User: What surface does this 93-residue minibinder cover on its target, a YraN family protein from Coriobacteriia?

Target: MAESRHDDQQDEQSENQASKDIEGAANQPNMHNKRLGRLGEDVAARYLVSRGYEIIARNWTCQAGEADIIARDDDILVFAEVKTRSSTEKGFPSEAVDSKKRGKYLKIAELFTSRYDAEDLQVRFDVMSLVVTDNAHATIRHYINAFGAESL

Starting binder: MEEKKEIEGTYVIGFIRGKLFAIPTTIDEDDRNEKVLESQIKYVEKELPAIEKEMAELAKKNDPENAEILKALLKLYEEYLEMLKKLLEEARR

Co-folded model of the target and the binder:
């Protein structure tokens, strides 16, 4: 901690100062949001496991984009979007997913099921809305089947 | 055809040596059925030994701050487990 800063300052004073400024800025709202998102995903994954889901993948990336959590609920392959806020002042994140993002999730599901030989599973799209307060409490609203694959 | 459904849960969160612990404190009324309650009990029973092992490691390292946090989390887990077992008995009547 302090000794590391002293060593860095001796050899890289200008870059150490820029590093400290960057870390300070990154610890402001922008970095807070990144840590909040990871925390929300971690809580959401634990919630799903506690309900008997099997986590298949997290942050699975393909040409069509990224899926936050891919899980299995019995014979159903679940693609879950995780939305996290740090305050109830603006309410819970909406379960709504616009049509462009819905199309993206459909392509992600097609690519995943084709790649891992899972076309025989039913596909479901969930939204998980979390509010994390005081870095010590979380409330999850799990919207099962938030938008249907069948409607497309 | 699955119906749209909203399930709510609340958690107390703690970090022990960078590891996240998220302890449920409530269970949604729609989740108070035998299938979900059994899954929750199995989950908590699997997690308790891992927490107890972490407690033992903290004792070896003389880390009193993290030990107090983990002790509080363990108490919450045990209280949650007792609630689940009571609810399961009620669901089986």
């Amino acid at each position: 901690m302090a000794e590391s800063r002293h060593d860095d300052q001796q050899d890289e004073q200008s870059e150490n100062q820029a590093s400290k400024d960057i870390e300070g800025a990154a610890n402001q709202p922008n970095m807070h949001n990144k840590r909040l998102g990871r925390l929300g995903e971690d809580v959401a994954a634990r919630y799903l496991v506690s309900r008997g889901y099997e986590i298949i993948a997290r942050n699975w990336t393909c040409q069509a984009g990224e899926a936050d959590i891919i899980a299995r609920d019995d014979d159903i392959l679940v693609f879950a979007e995780v939305k996290t806020r740090s305050s109830t002042e603006k309410g819970f994140p909406s379960e709504a997913v616009d049509s462009k993002k819905r199309g993206k999730y459909l392509k992600i599901a097609e690519l995943f099921t084709s790649r891992y030989d899972a076309e025989d599973l039913q596909v479901r799209f969930d939204v998980m809305s979390l509010v994390v307060t005081d870095n010590a409490h979380a409330t999850i609203r799990h919207y099962i089947n938030a938008f249907g694959a069948e409607s497309l | 055809m699955e119906e749209k459904k909203e399930i709510e849960g609340t958690y107390v969160i703690g970090f022990i040596r960078g590891k996240l612990f998220a302890i449920p404190t409530t269970i949604d009324e729609d989740d108070r059925n035998e299938k979900v309650l059994e899954s929750q009990i199995k989950y908590v029973e699997k997690e308790l030994p891992a927490i107890e092992k972490e407690m033992a490691e903290l004792a070896k390292k003389n880390d009193p701050e993290n030990a107090e946090i983990l002790k509080a989390l363990l108490k919450l887990y045990e209280e949650y487990l007792e609630m689940l077992k009571k609810l399961l008995e009620e669901a089986r009547r």

Model: It covers an exposed strand edge and a neighbouring helix. The binder's first strand pairs with the target backbone from A136 to I144, while its second strand and first helix meet the target helix spanning L39 to R51. All structures and binding outcomes here are predictions, not measurements.

User: What about K to F at position 5 with E to K at position 8 of the binder?

Model: On the first strand, K5 pairs with target I144, while E8 touches target T139 and forms a salt bridge with R141. Predicted binding is much weaker, and no reliable pose emerges. Placing lysine beside arginine probably swaps attraction for repulsion, though either mutation could be responsible.

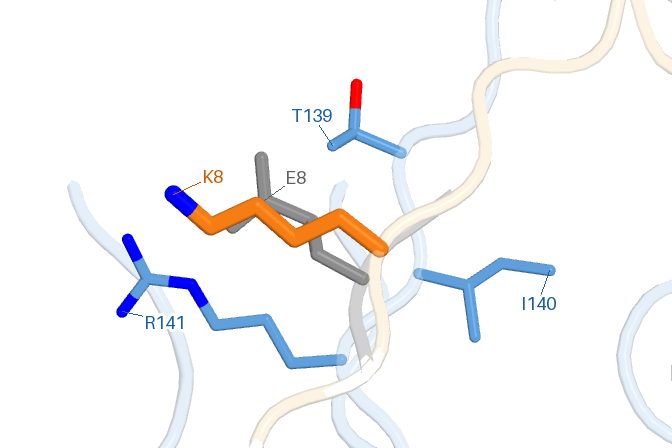
E to K at position 8 near target T139 and R141, with the old side chain gray, the new one orange and target residues blue. Only one of the repeated predictions is pictured each time, with dashes for its possible hydrogen bonds; the text goes by what most predictions agree on, which may be fewer bonds.

User: And Y to W at position 11 with A to V at position 22?

Model: Y11 rests against target V43, Y47 and I140; A22, on the second strand, grazes target V43 and R46. This variant is predicted to bind more weakly. V22 presses against both, W11 loses target V43, and binder S39 loses its hydrogen bonds to the target. Crowding may displace the binder's helix.

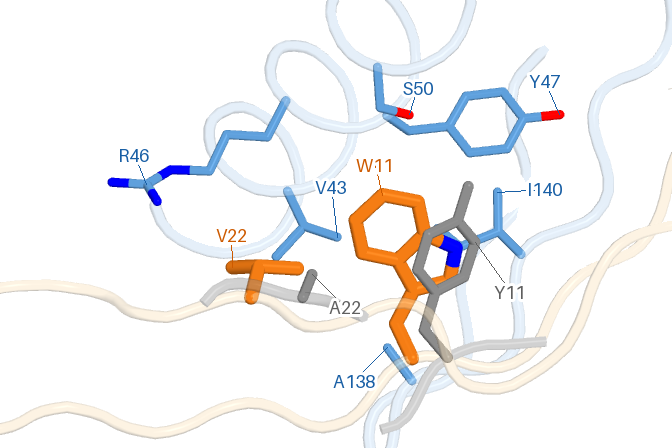
Y to W at position 11 and A to V at position 22, near target V43, R46 and Y47.

User: How about E to R at position 3 with I to F at position 13?

Model: Loop residue E3 brushes target I144 and N145, while strand residue I13 lies against target A136 and A138. Predicted binding weakens. R3 stays peripheral, and F13 reaches further, including to target L39 and V132. These added contacts do not explain the decline.

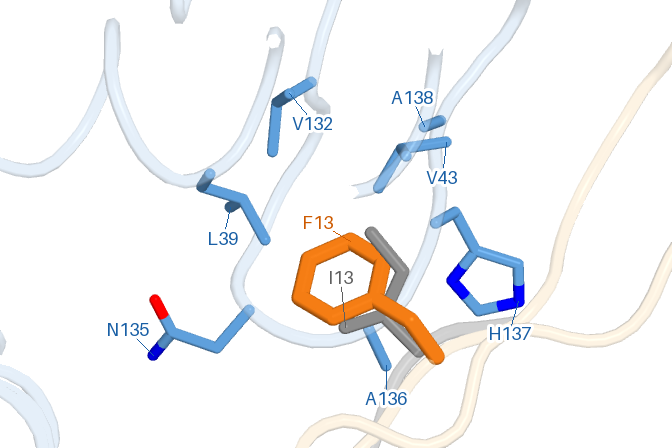
I to F at position 13, near target L39, V132 and A136.

User: What does E to I at position 6 do?

Model: E6 forms a salt bridge with target R141 and touches Y143. Predicted binding is about the same. Isoleucine keeps only the Y143 contact, suggesting the bridge is dispensable.

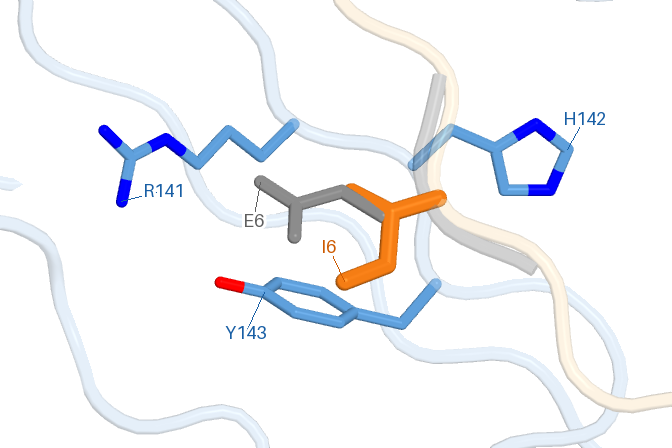
E to I at position 6, beside target R141 and Y143.

User: And A to T at position 22?

Model: A22 sits just within reach of target V43 and R46. Modelled binding is weaker. Threonine hydrogen-bonds to target R46, but binder S39 and Q40 lose their hydrogen bonds to the target. As with valine, a branched side chain may be too bulky here.

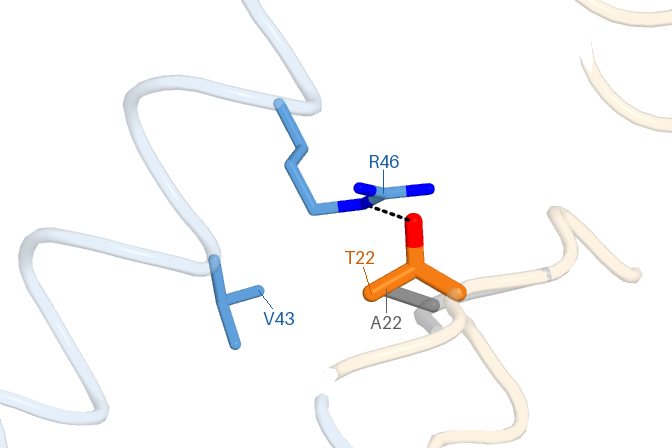
A to T at position 22, beside target V43 and R46.

User: What about K to R at position 5 with Y to F at position 43?

Model: K5 pairs with target I144, and helix residue Y43 leans on target V49 and S50. Predicted binding hardly changes. Both replacements preserve those contacts, so the tyrosine hydroxyl seems unnecessary in this design.

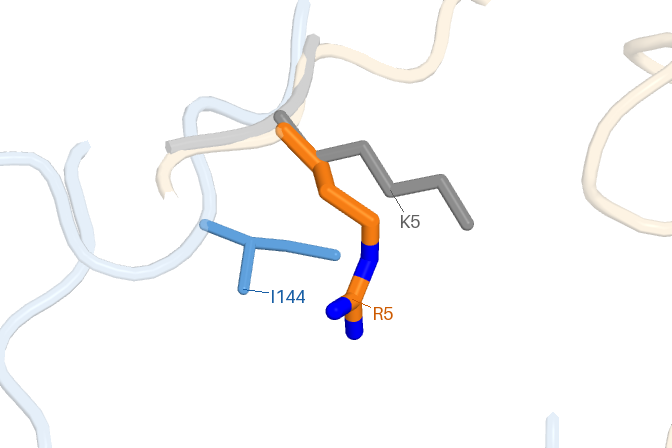
K to R at position 5, beside target I144.

User: And G to S at position 9?

Model: G9 pairs with the backbone of target I140. Predicted binding is stronger, and this variant replaces the starting design as the running best. Serine keeps the pairing and adds contact with target Y47. It probably fills a small gap, and it generally suits a strand better than glycine.

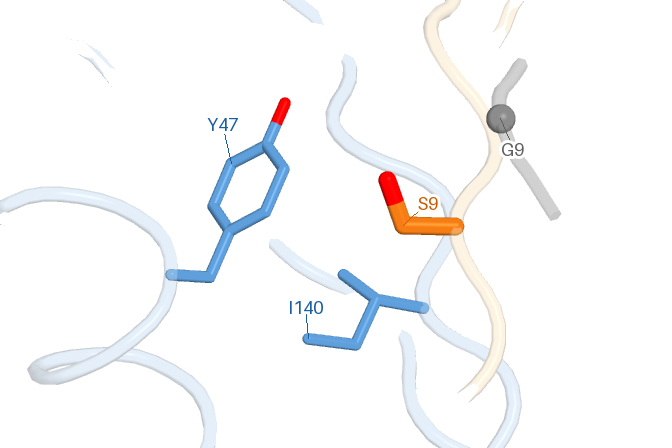
G to S at position 9, near target Y47 and I140.

User: From there, what about E to Q at position 6 with D to H at position 31?

Model: E6 and loop residue D31 form salt bridges with target R141 and R51, respectively. Predicted binding stays level. Both bridges disappear, but binder D28 and D30 engage target R51, possibly compensating.

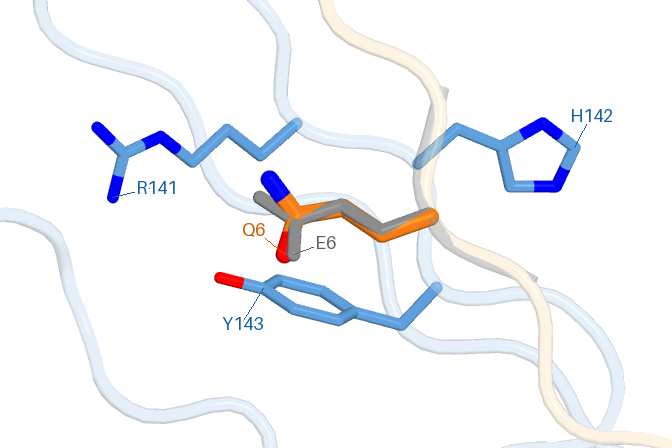
E to Q at position 6, beside target R141 and Y143.

User: How does A to V at position 22 fare with S to A at position 39?

Model: A22 grazes target V43 and R46, while helix residue S39 hydrogen-bonds to the target backbone at S50 and G52. Binding is predicted to be far weaker. V22 makes closer contact, A39 cannot form those bonds, and binder Q40 loses its bond to target S50. Crowding and lost anchoring may compound each other.

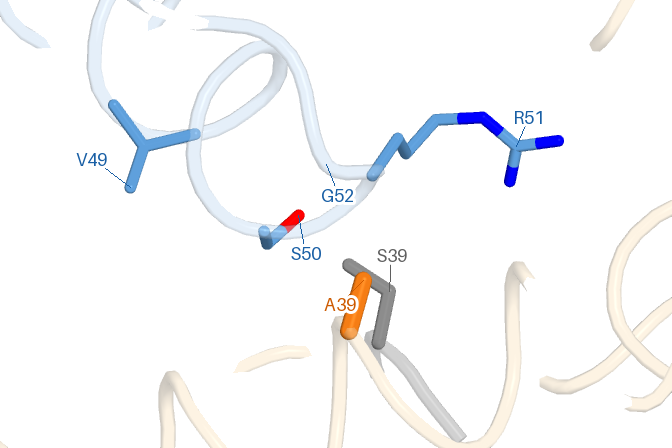
S to A at position 39, near target S50, R51 and G52.

User: And I to E at position 7 with K to N at position 61?

Model: I7 pairs with target H142; helix residue K61 has no lasting target contact. Predicted binding weakens sharply. E7 keeps the pairing and touches target I144, while N61 stays clear. Partly burying a charge beside that hydrophobic residue is a plausible cause, though the mutations are not separated.

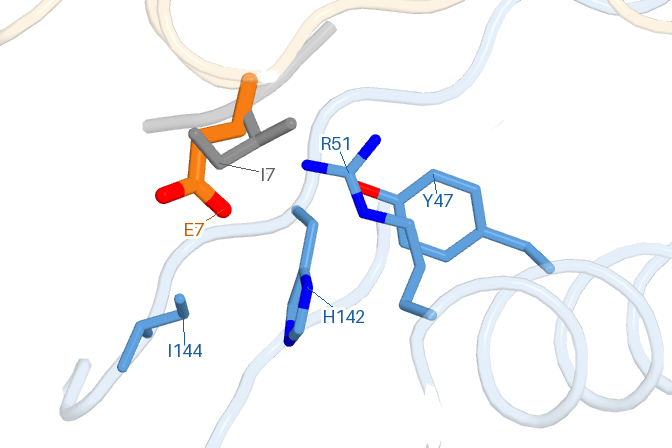
I to E at position 7, near target Y47, H142 and I144.

User: What about D to E at position 30?

Model: In the running best, loop residue D30 makes no consistent target contact. Predicted binding is essentially unchanged. Glutamate makes none either, which probably explains why.

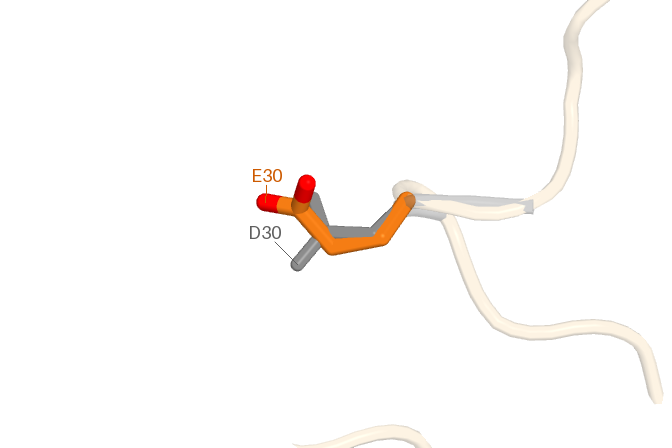
D to E at position 30, with no target residue close enough to show.

User: And L to H at position 20?

Model: L20, on the second strand, nestles against target L39, D42 and R46. The prediction is weaker binding. Histidine retains the L39 contact and a backbone hydrogen bond to R46 but loses the other packing. Its polar ring probably fits the helix surface less snugly.

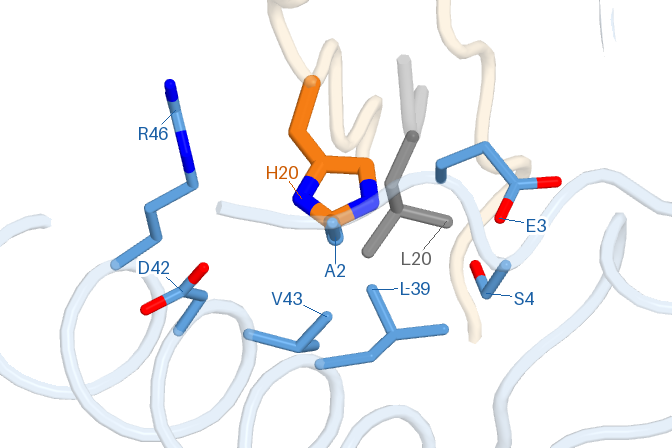
L to H at position 20, near target L39, D42 and R46.

User: What does S to T at position 9 do?

Model: S9 touches target Y47 and pairs with I140. Computed binding is similar. Threonine preserves both interactions, suggesting room for an extra methyl group.

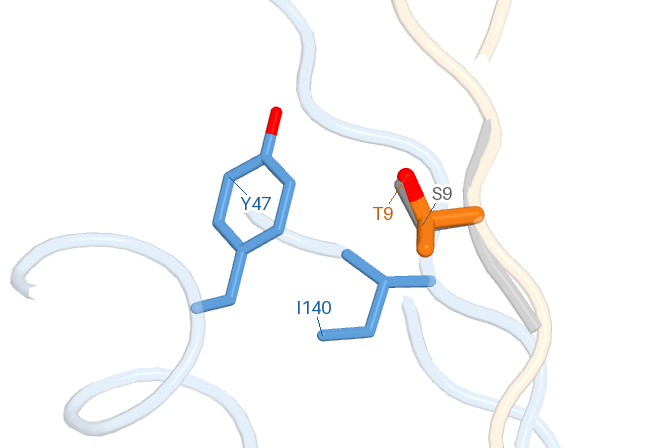
S to T at position 9, near target Y47 and I140.

User: How about E to D at position 2 with D to N at position 31?

Model: Loop residue E2 touches target I76 and N145 and forms a salt bridge with R124; D31 forms one with target R51. Predicted binding is weaker. D2 keeps only a backbone hydrogen bond to target N145, and N31 loses its bridge. Since binder D28 and D30 again take over at target R51, the shortened side chain at position 2 is the likelier cause.

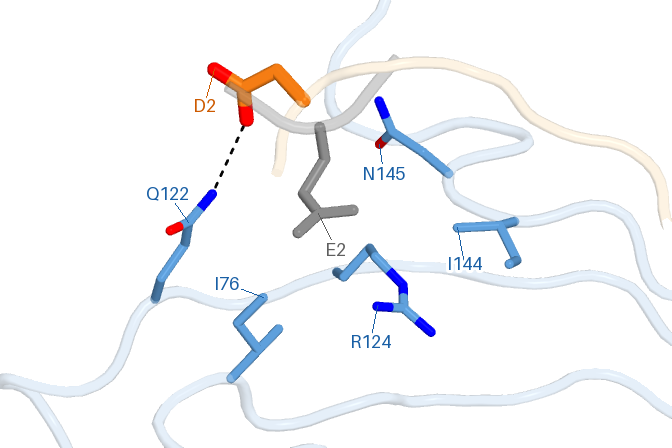
E to D at position 2, near target I76, R124 and N145.

User: And S to A at position 9 with K to G at position 35?

Model: S9 touches target Y47, and helix residue K35 forms a salt bridge with target D74. Predicted binding holds steady. Alanine still reaches Y47, while glycine loses the bridge. Neither the serine hydroxyl nor that charge pair appears essential.

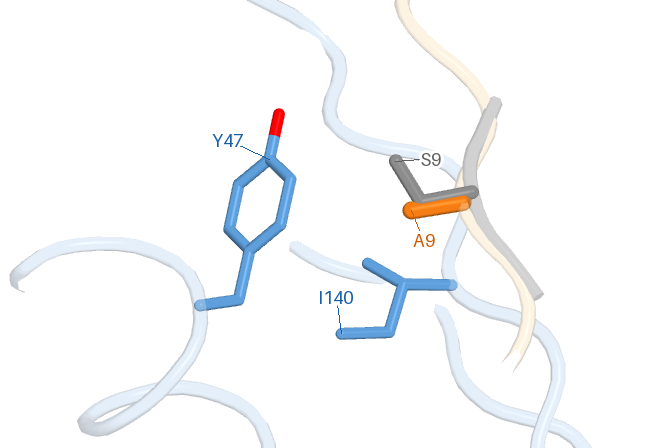
S to A at position 9, near target Y47 and I140.

User: What about G to L at position 18 with L to I at position 20?

Model: Loop residue G18 skims target I22, and L20 lies on target L39, D42 and R46. Much weaker binding is predicted, with no dependable pose from which to read contacts. The turn may need glycine's flexibility, or isoleucine's branching may fit poorly.

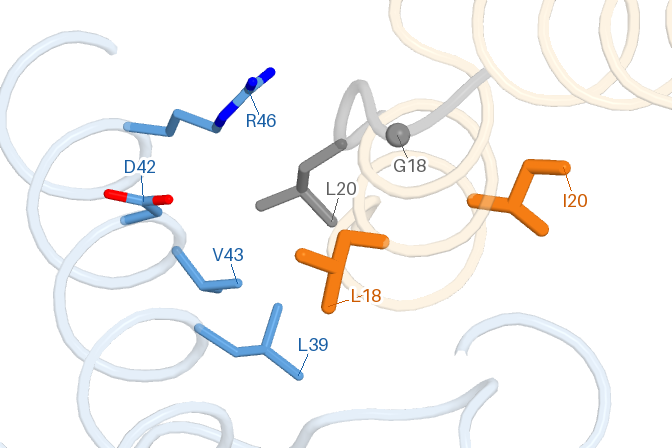
G to L at position 18 and L to I at position 20, laid onto the earlier pose near target L39, D42 and R46.

User: And E to P at position 3 with Y to W at position 11?

Model: E3 brushes target I144 and N145; Y11 rests against target V43, Y47 and I140. Predicted binding strengthens, making this variant the running best. P3 remains peripheral, while W11 spans target R46, Y47, S50 and I140. The larger ring may cover the helix better, and proline may stiffen the loop, but neither is isolated. The earlier, weaker tryptophan variant has V22 and G9, so context may matter.

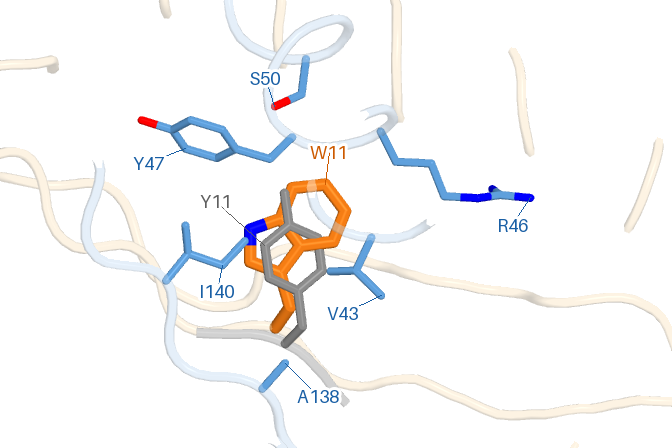
Y to W at position 11, near target R46, Y47, S50 and I140.

User: What about R to L at position 32 with R to Q at position 93?

Model: Neither loop arginine holds a contact with the target. Predicted binding is about the same, so the running best stands. The replacements also stay clear, probably leaving the interface largely undisturbed.

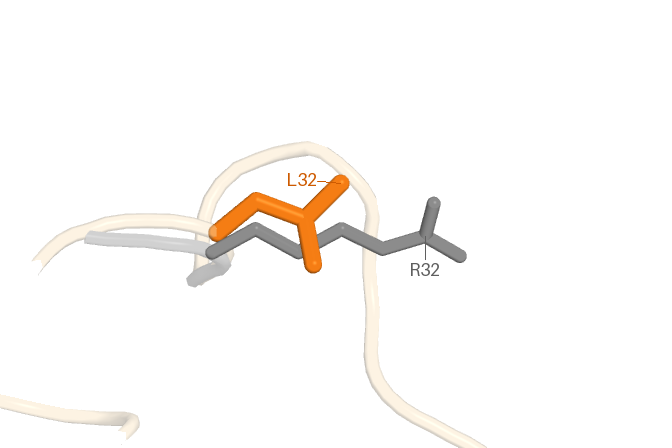
R to L at position 32, with no target residue close enough to show.

User: Which design is best overall?

Model: It carries E to P at position 3, G to S at position 9 and Y to W at position 11. Its predicted binding is stronger than the starting design's, and its interface is confidently modelled.

Final binder: MEPKKEIESTWVIGFIRGKLFAIPTTIDEDDRNEKVLESQIKYVEKELPAIEKEMAELAKKNDPENAEILKALLKLYEEYLEMLKKLLEEARR

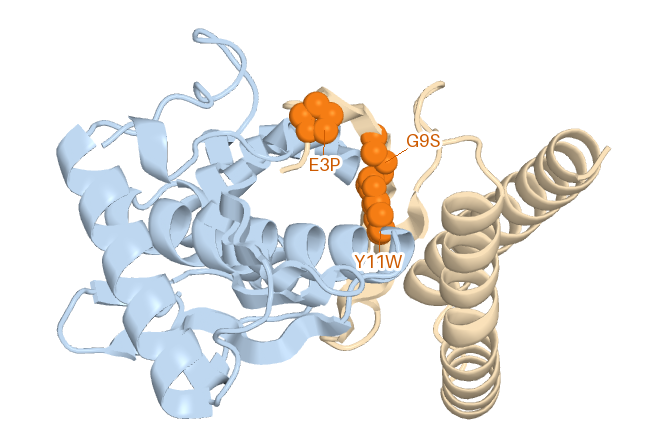
The final complex, with the target pale blue, the binder pale orange and the changed side chains as orange spheres.

User: So what does this target want from a binder?

Model: The predictions favor a strand that pairs with the target's edge through binder positions 5, 7, 9, 11 and 13. Position 9 prefers a small side chain against target Y47, with serine, threonine and alanine faring similarly. Position 11 suits a large aromatic ring, with tryptophan favored alongside P3, S9 and A22. Isoleucine remains the supported choice at 7 and 13.

Around that strand, they favor leucine at 20, alanine at 22, a glutamate at 2 long enough to reach target R124, and polar residues at 39 and 40 near target S50. Salt bridges from binder positions 6, 31 and 35 appear replaceable.

The clearest things to avoid are histidine at 20 and branched side chains at 22. Paired mutations also caution against a negative charge at 7, a positive charge at 8 facing target R141, and changing binder G18 and L20 together.